# Fitting a helical minibinder to a SOUL heme-binding protein

Aromatic rings, backbone groups and charged side chains lie close together at this site on a SOUL heme-binding protein from Flavobacteriales. A binder has to cover the greasy parts while leaving the polar ones with partners, and ours approaches that problem with 81 residues, chiefly through helices 2 and 4.

The target sequence: MENKFINLFNIKERFKYFSFFIFLIPLFMCAQSETQRFDLIKTFEGVEIRYYPPSTMIKYVSDNNSGFGYLFNYISGKNSLNQKISMTTPVHMQKLSDNKSSMEFVLPSKIKIDSAPQPENKDLELYLSEGQYYGVIKYSGYTSFEKEKKFTEELKQKLISNNIKVTGGSKILVYNSPYKFFNRKNEIILPIIY

The starting binder: EFEEKMKKLMEELKEALKKGDEEKIEKVMKEMYLLAVKEGKMEEFLELFQKFLDKNSYLTGQEFINVQNDYYMMKAHYLNQ

Every structure and outcome here comes from computer prediction, with no experiment behind it. Each mutant is compared with the parent, the best design so far, and mutated positions always belong to the binder.

## The faces of helices 2 and 4

K75 rests against target F72, while H77 hydrogen-bonds to target S33 and touches M87 and P178. What happens with K to D at position 75 and H to N at position 77? The pair is predicted to destabilize the complex severely. No reliable pose emerges, so there are no new contacts to read, though both shorter side chains offer less surface for packing.

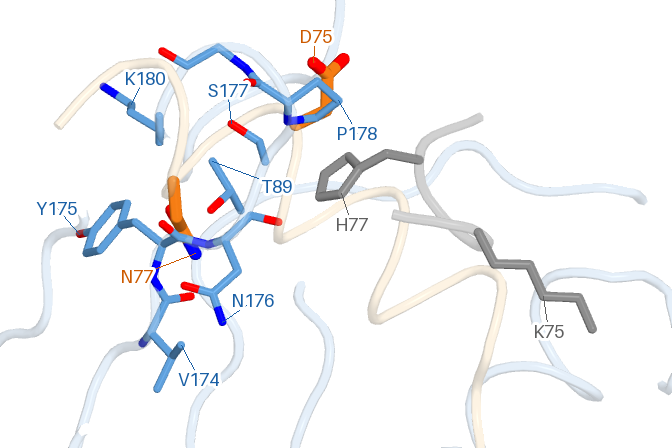
K to D at position 75 and H to N at position 77, laid onto the parent's pose near target N176, P178 and Y179, with old side chains gray, new ones orange and target residues blue. Only one of the repeated predictions is pictured each time, with dashes for its possible hydrogen bonds; the discussion ignores those that don't recur across predictions.

What about K to E at position 75, again beside target F72, with M to I at position 29, which only grazes target Y142? Binding is predicted to diminish, and the pose is again uncertain. An acid may suit that aromatic neighbor less well than lysine's long hydrocarbon stem, but neither acid is tested alone.

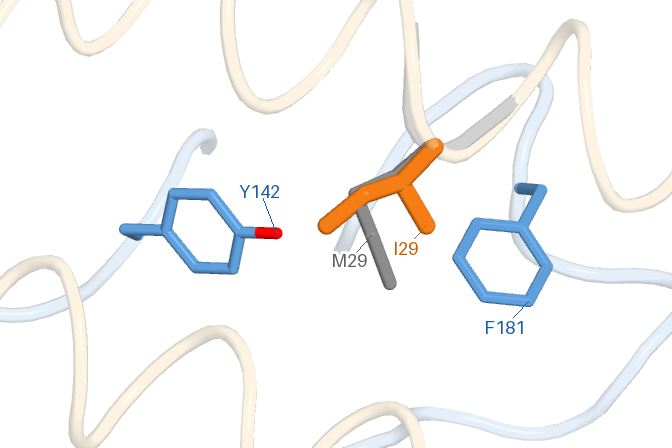
M to I at position 29, laid onto the parent's pose near target Y142 and F181.

N66 touches target Y142 and hydrogen-bonds to the T143 backbone, and L79 bonds through its own backbone to target K84. Do N to Q at position 66 and L to Y at position 79 matter? Predicted binding is essentially unchanged. Q66 keeps the old contacts and reaches target R184, while Y79 keeps a bond that needs no particular side chain. The parent stays.

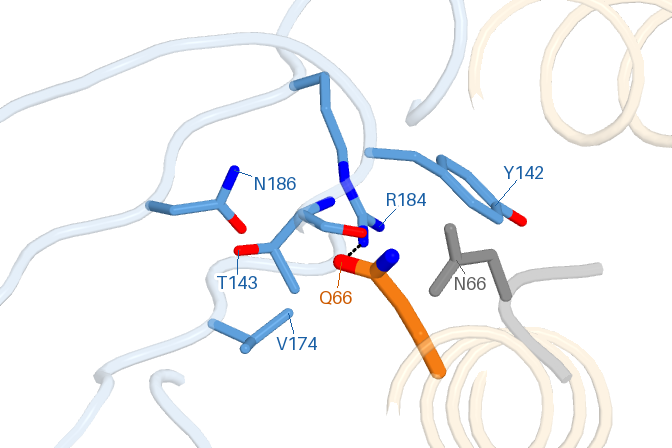
N to Q at position 66, with target Y142, T143 and R184.

D70 hydrogen-bonds to target Y142 and N176 and forms a salt bridge with R184. How does D to K at position 70 fare, together with L to S at position 79, the backbone partner of target K84? The mutant is predicted to diminish binding sharply and has no dependable pose. A positive charge facing arginine is the likely problem, although serine may contribute.

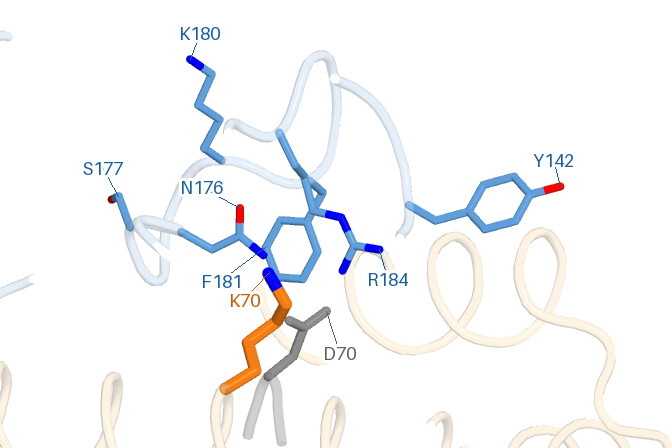
D to K at position 70, with target Y142, N176 and R184.

M74 lies against target F181, and A76 against target F68, F72 and M87. What follows from M to F at position 74 and A to S at position 76? The complex is predicted to be about as stable as before. F74 still meets F181, and S76 retains F72 and M87, so these swaps appear tolerated. Neither is kept.

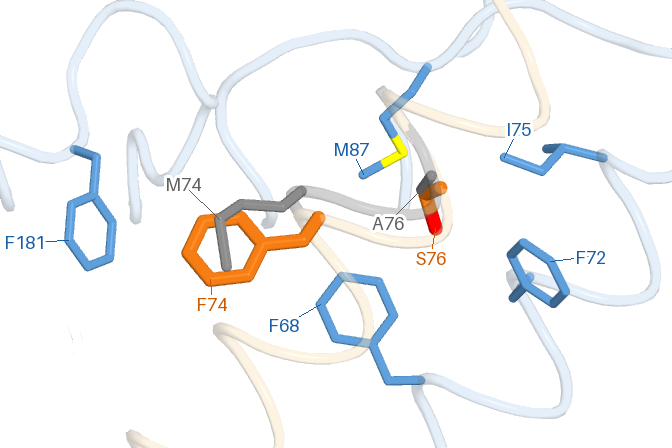
M to F at position 74 and A to S at position 76, with target F68, F72, M87 and F181.

## Around target Y142, F68 and F181

E26 touches target G141 and Y142, bonds to the Y142 backbone and pairs with R184, whereas E63 has no lasting contact. What do E to L at position 26 and E to M at position 63 do? Together they are predicted to boost binding, and this mutant becomes the parent. Both new side chains lie against Y142. Covering that ring probably outweighs the lost polar contacts, though the credit cannot be divided between them.

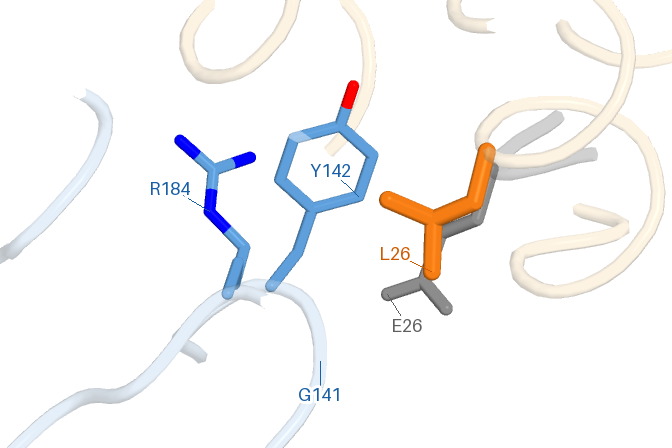
E to L at position 26, with target G141, Y142 and R184.

In this parent, Y72 spreads across target F68, G69 and F72. What does Y to I at position 72 change? It is predicted to destabilize the complex. Isoleucine reaches only F68, which suggests that this patch favors a broad ring over a compact branched group.

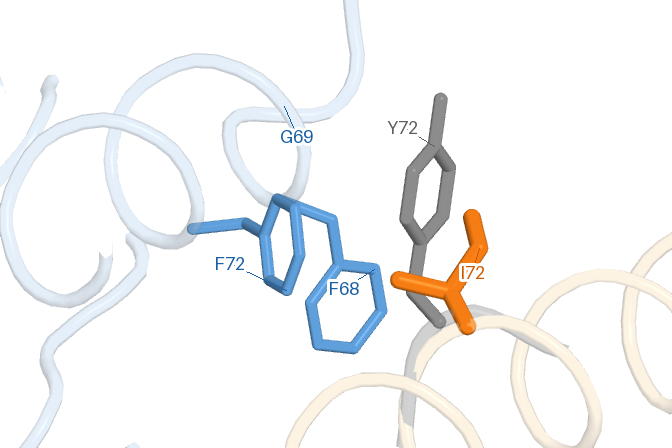
Y to I at position 72, with target F68, G69 and F72.

Y33 touches target P178, and N69 touches target F68. How does the binder respond to Y to H at position 33 and N to D at position 69? Predicted binding diminishes. H33 keeps P178 and adds F181, but D69 loses steady contact and binder Y72 slips off target G69 and F72. A charge beside this aromatic patch may be the cost, though histidine is not ruled out.

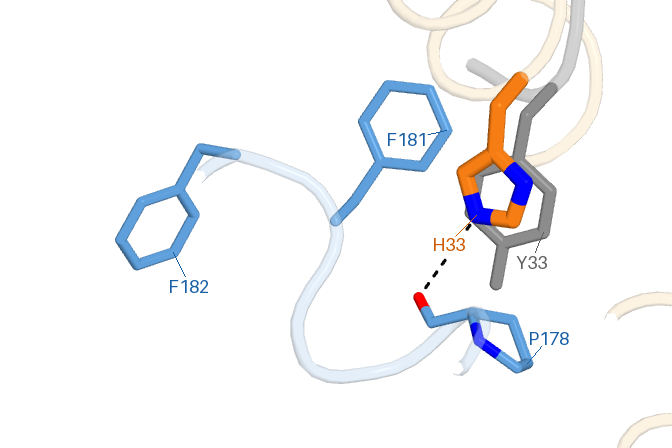
Y to H at position 33, with target P178, F181 and F182.

D70 engages target Y142 and R184, while Q81 merely brushes target A31. What comes of D to E at position 70 and Q to A at position 81? These mutations are predicted to diminish binding. E70 preserves the hydrogen bond and salt bridge, and A81 skims target S86, so their own contacts explain little. Binder N69 and Y72 do lose some packing, perhaps because the longer acid nudges the helix.

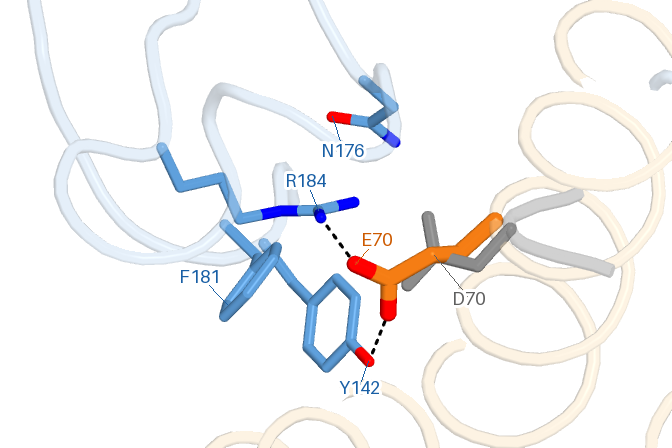
D to E at position 70, with target Y142, N176 and R184.

E22 bonds to the backbone of target Y142 and forms a salt bridge with K147, and Y33 sits on target P178. What is the effect of E to L at position 22 with Y to D at position 33? The complex is predicted to be strongly destabilized. L22 touches Y142 but makes neither polar link, D33 trades P178 for F181, and binder I25 and M63 leave Y142. Either the lost polar anchor or an acid on a nonpolar surface could be responsible.

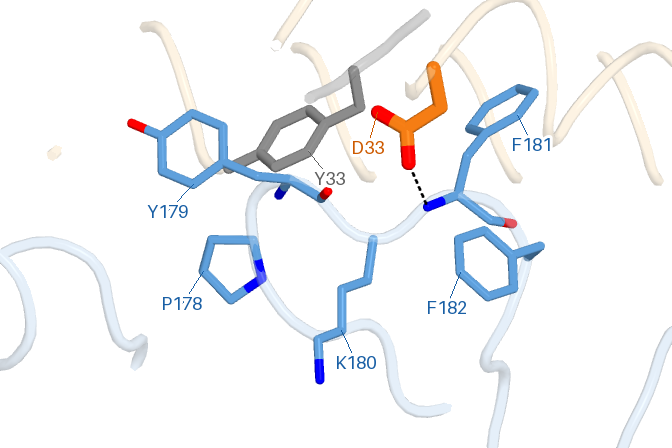
Y to D at position 33, with target P178, F181 and F182.

## The end of helix 4 and the flanking contacts

H77 hydrogen-bonds to target S33 amid M87, S177 and P178, and N80 bonds to target S76 and the I75 backbone. Where do H to F at position 77 and N to L at position 80 lead? The pair is predicted to stabilize the complex and is carried forward in a new parent. F77 keeps histidine's neighbors and adds target Y179, while L80 nestles against target I75, S76 and K84. Nonpolar packing seems to more than repay the side-chain hydrogen bonds given up.

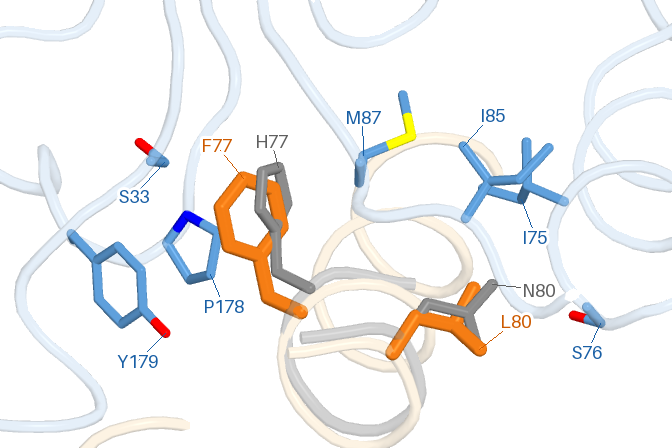
H to F at position 77 and N to L at position 80, with target S33, I75, S76, M87, P178 and Y179.

K30 leans on target F181, and Y72 covers target F68, G69 and F72. What happens with K to E at position 30 and Y to K at position 72? Binding is predicted to diminish greatly. The pose shifts, E30 moves to target F182, and K72 finds no steady partner. Losing the ring probably matters, as with isoleucine, but the charge reversal at position 30 may add to it.

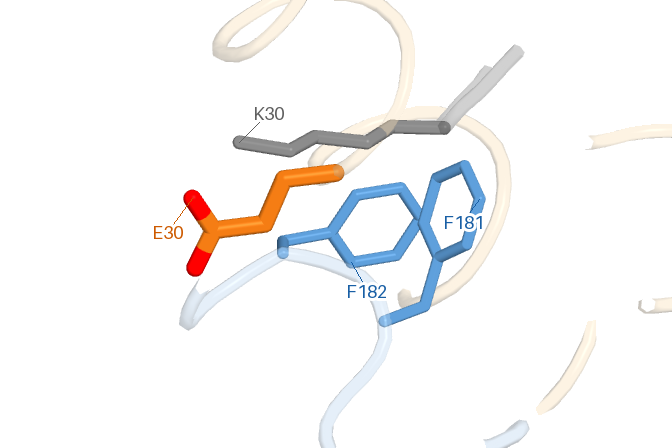
K to E at position 30, with target F181 and F182.

A76 touches target F72 and M87, and F77 spans target S33, M87 and S177 through Y179. How do A to S at position 76 and F to L at position 77 compare? They are predicted to destabilize the complex substantially. S76 keeps alanine's contacts, but L77 holds only M87. Since serine was tolerated in an earlier pair, the lost ring is the likelier cause, and hydrophobicity alone appears insufficient here.

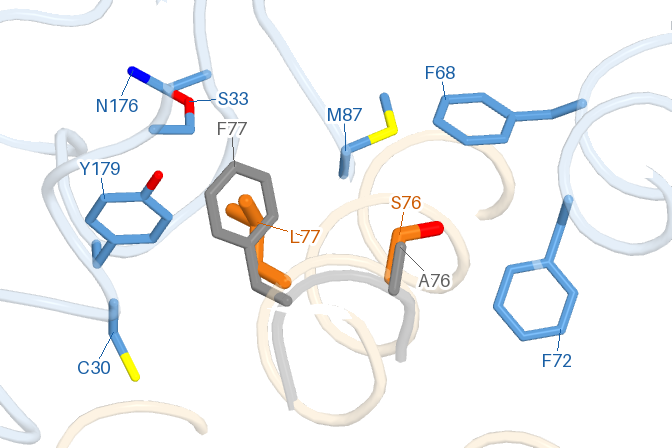
A to S at position 76 and F to L at position 77, with target S33, F72, M87 and Y179.

## The polar cluster and the edges of the site

N66 bonds to the backbone of target T143, and D70 to target Y142 and R184. What results from N to S at position 66 and D to Q at position 70? A steep drop in binding is predicted. S66 hardly reaches Y142, Q70 keeps only a hydrogen bond to R184 in place of the salt bridge, and binder E22 loses its polar links. The cluster seems to depend on both reach and charge.

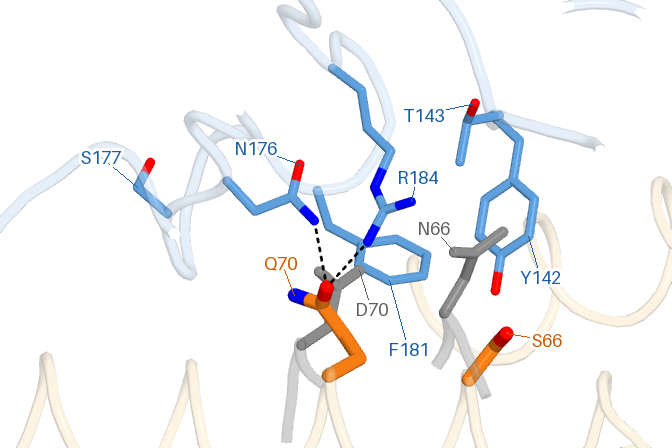
N to S at position 66 and D to Q at position 70, with target Y142, T143 and R184.

Y72 still covers target F68, G69 and F72. Does Y to I at position 72 behave differently now that the binder carries F77 and L80? Once more it is predicted to diminish binding. I72 touches both phenylalanines this time but misses G69, and binder Q62 loses target S144 and F145. The ring may help seat the whole helix.

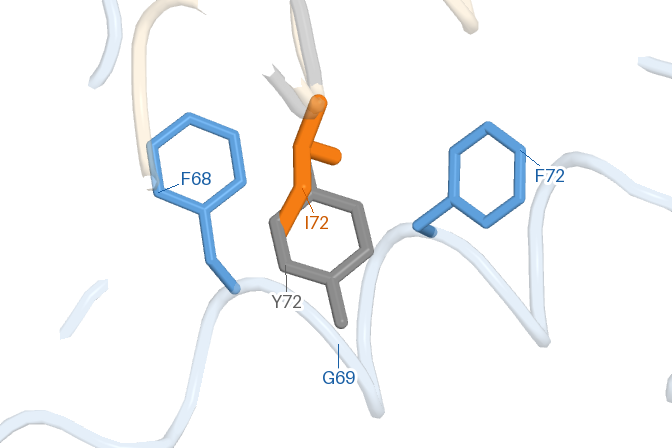
Y to I at position 72 in the newer parent, with target F68, G69 and F72.

What does K to Q at position 30, beside target F181, do on its own? The model predicts a less stable complex. Q30 touches both F181 and F182, so local contacts do not explain the result. Farther away, binder Q62 loses target S144 and F145, and binder F77 loses target Y179, hinting at a change in seating.

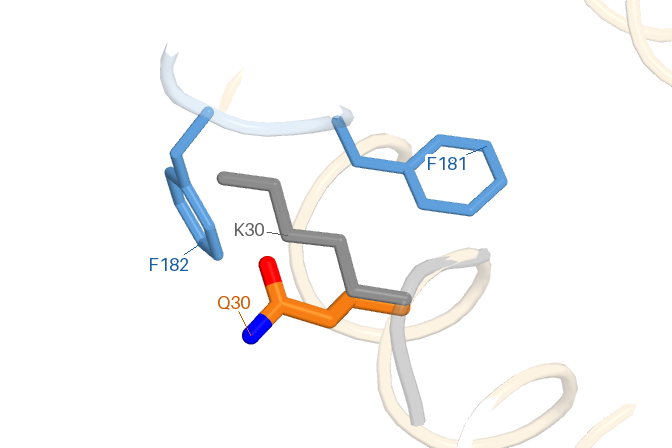
K to Q at position 30, with target F181 and F182.

Q81 makes only glancing contact with target Q32, S86 and Y179. What about Q to N at position 81? This mutation is predicted to boost binding, and it is kept. N81 settles against target S86 and M87 and hydrogen-bonds to the M87 backbone. The shorter side chain probably places its amide where the loop can use it.

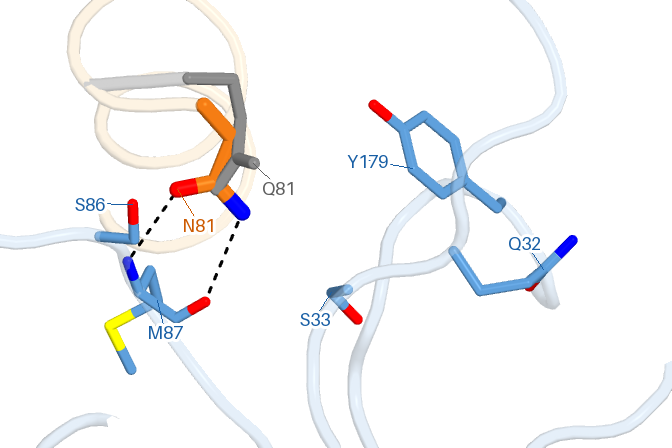
Q to N at position 81, with target Q32, S86, M87 and Y179.

## What this target wants

The best design carries L26, M63, F77, L80 and N81. Its modelled interface is confident, and it is predicted to bind far better than the starting binder.

Its sequence: EFEEKMKKLMEELKEALKKGDEEKILKVMKEMYLLAVKEGKMEEFLELFQKFLDKNSYLTGQMFINVQNDYYMMKAFYLLN

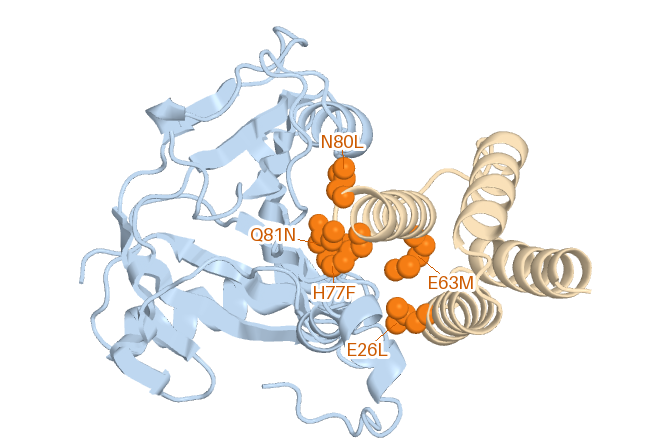
The final complex, with the target pale blue, the binder pale orange and side chains that differ from the start as orange spheres.

The predictions favor nonpolar cover for target Y142, supplied by binder L26 and M63 together, alongside specific polar partners. These are binder E22 for target K147, an amide at position 66 for the target T143 backbone, and D70 for target R184.

They also favor aromatic rings in the binder: Y72 across target F68, G69 and F72, F77 between target M87 and P178, and, less certainly, Y33 on target P178. At the edges, the preferred combination is binder K30 against target F181, L80 against target I75, and N81 at the target M87 backbone.

The changes to avoid are replacing the ring at position 72 or 77 with a non-aromatic side chain and giving up K30 or D70. Acids at positions 33, 69 and 75 also look unfavorable. Much of this evidence comes from paired mutations, and the clearest single-residue preferences in the predictions are Y72, K30 and N81.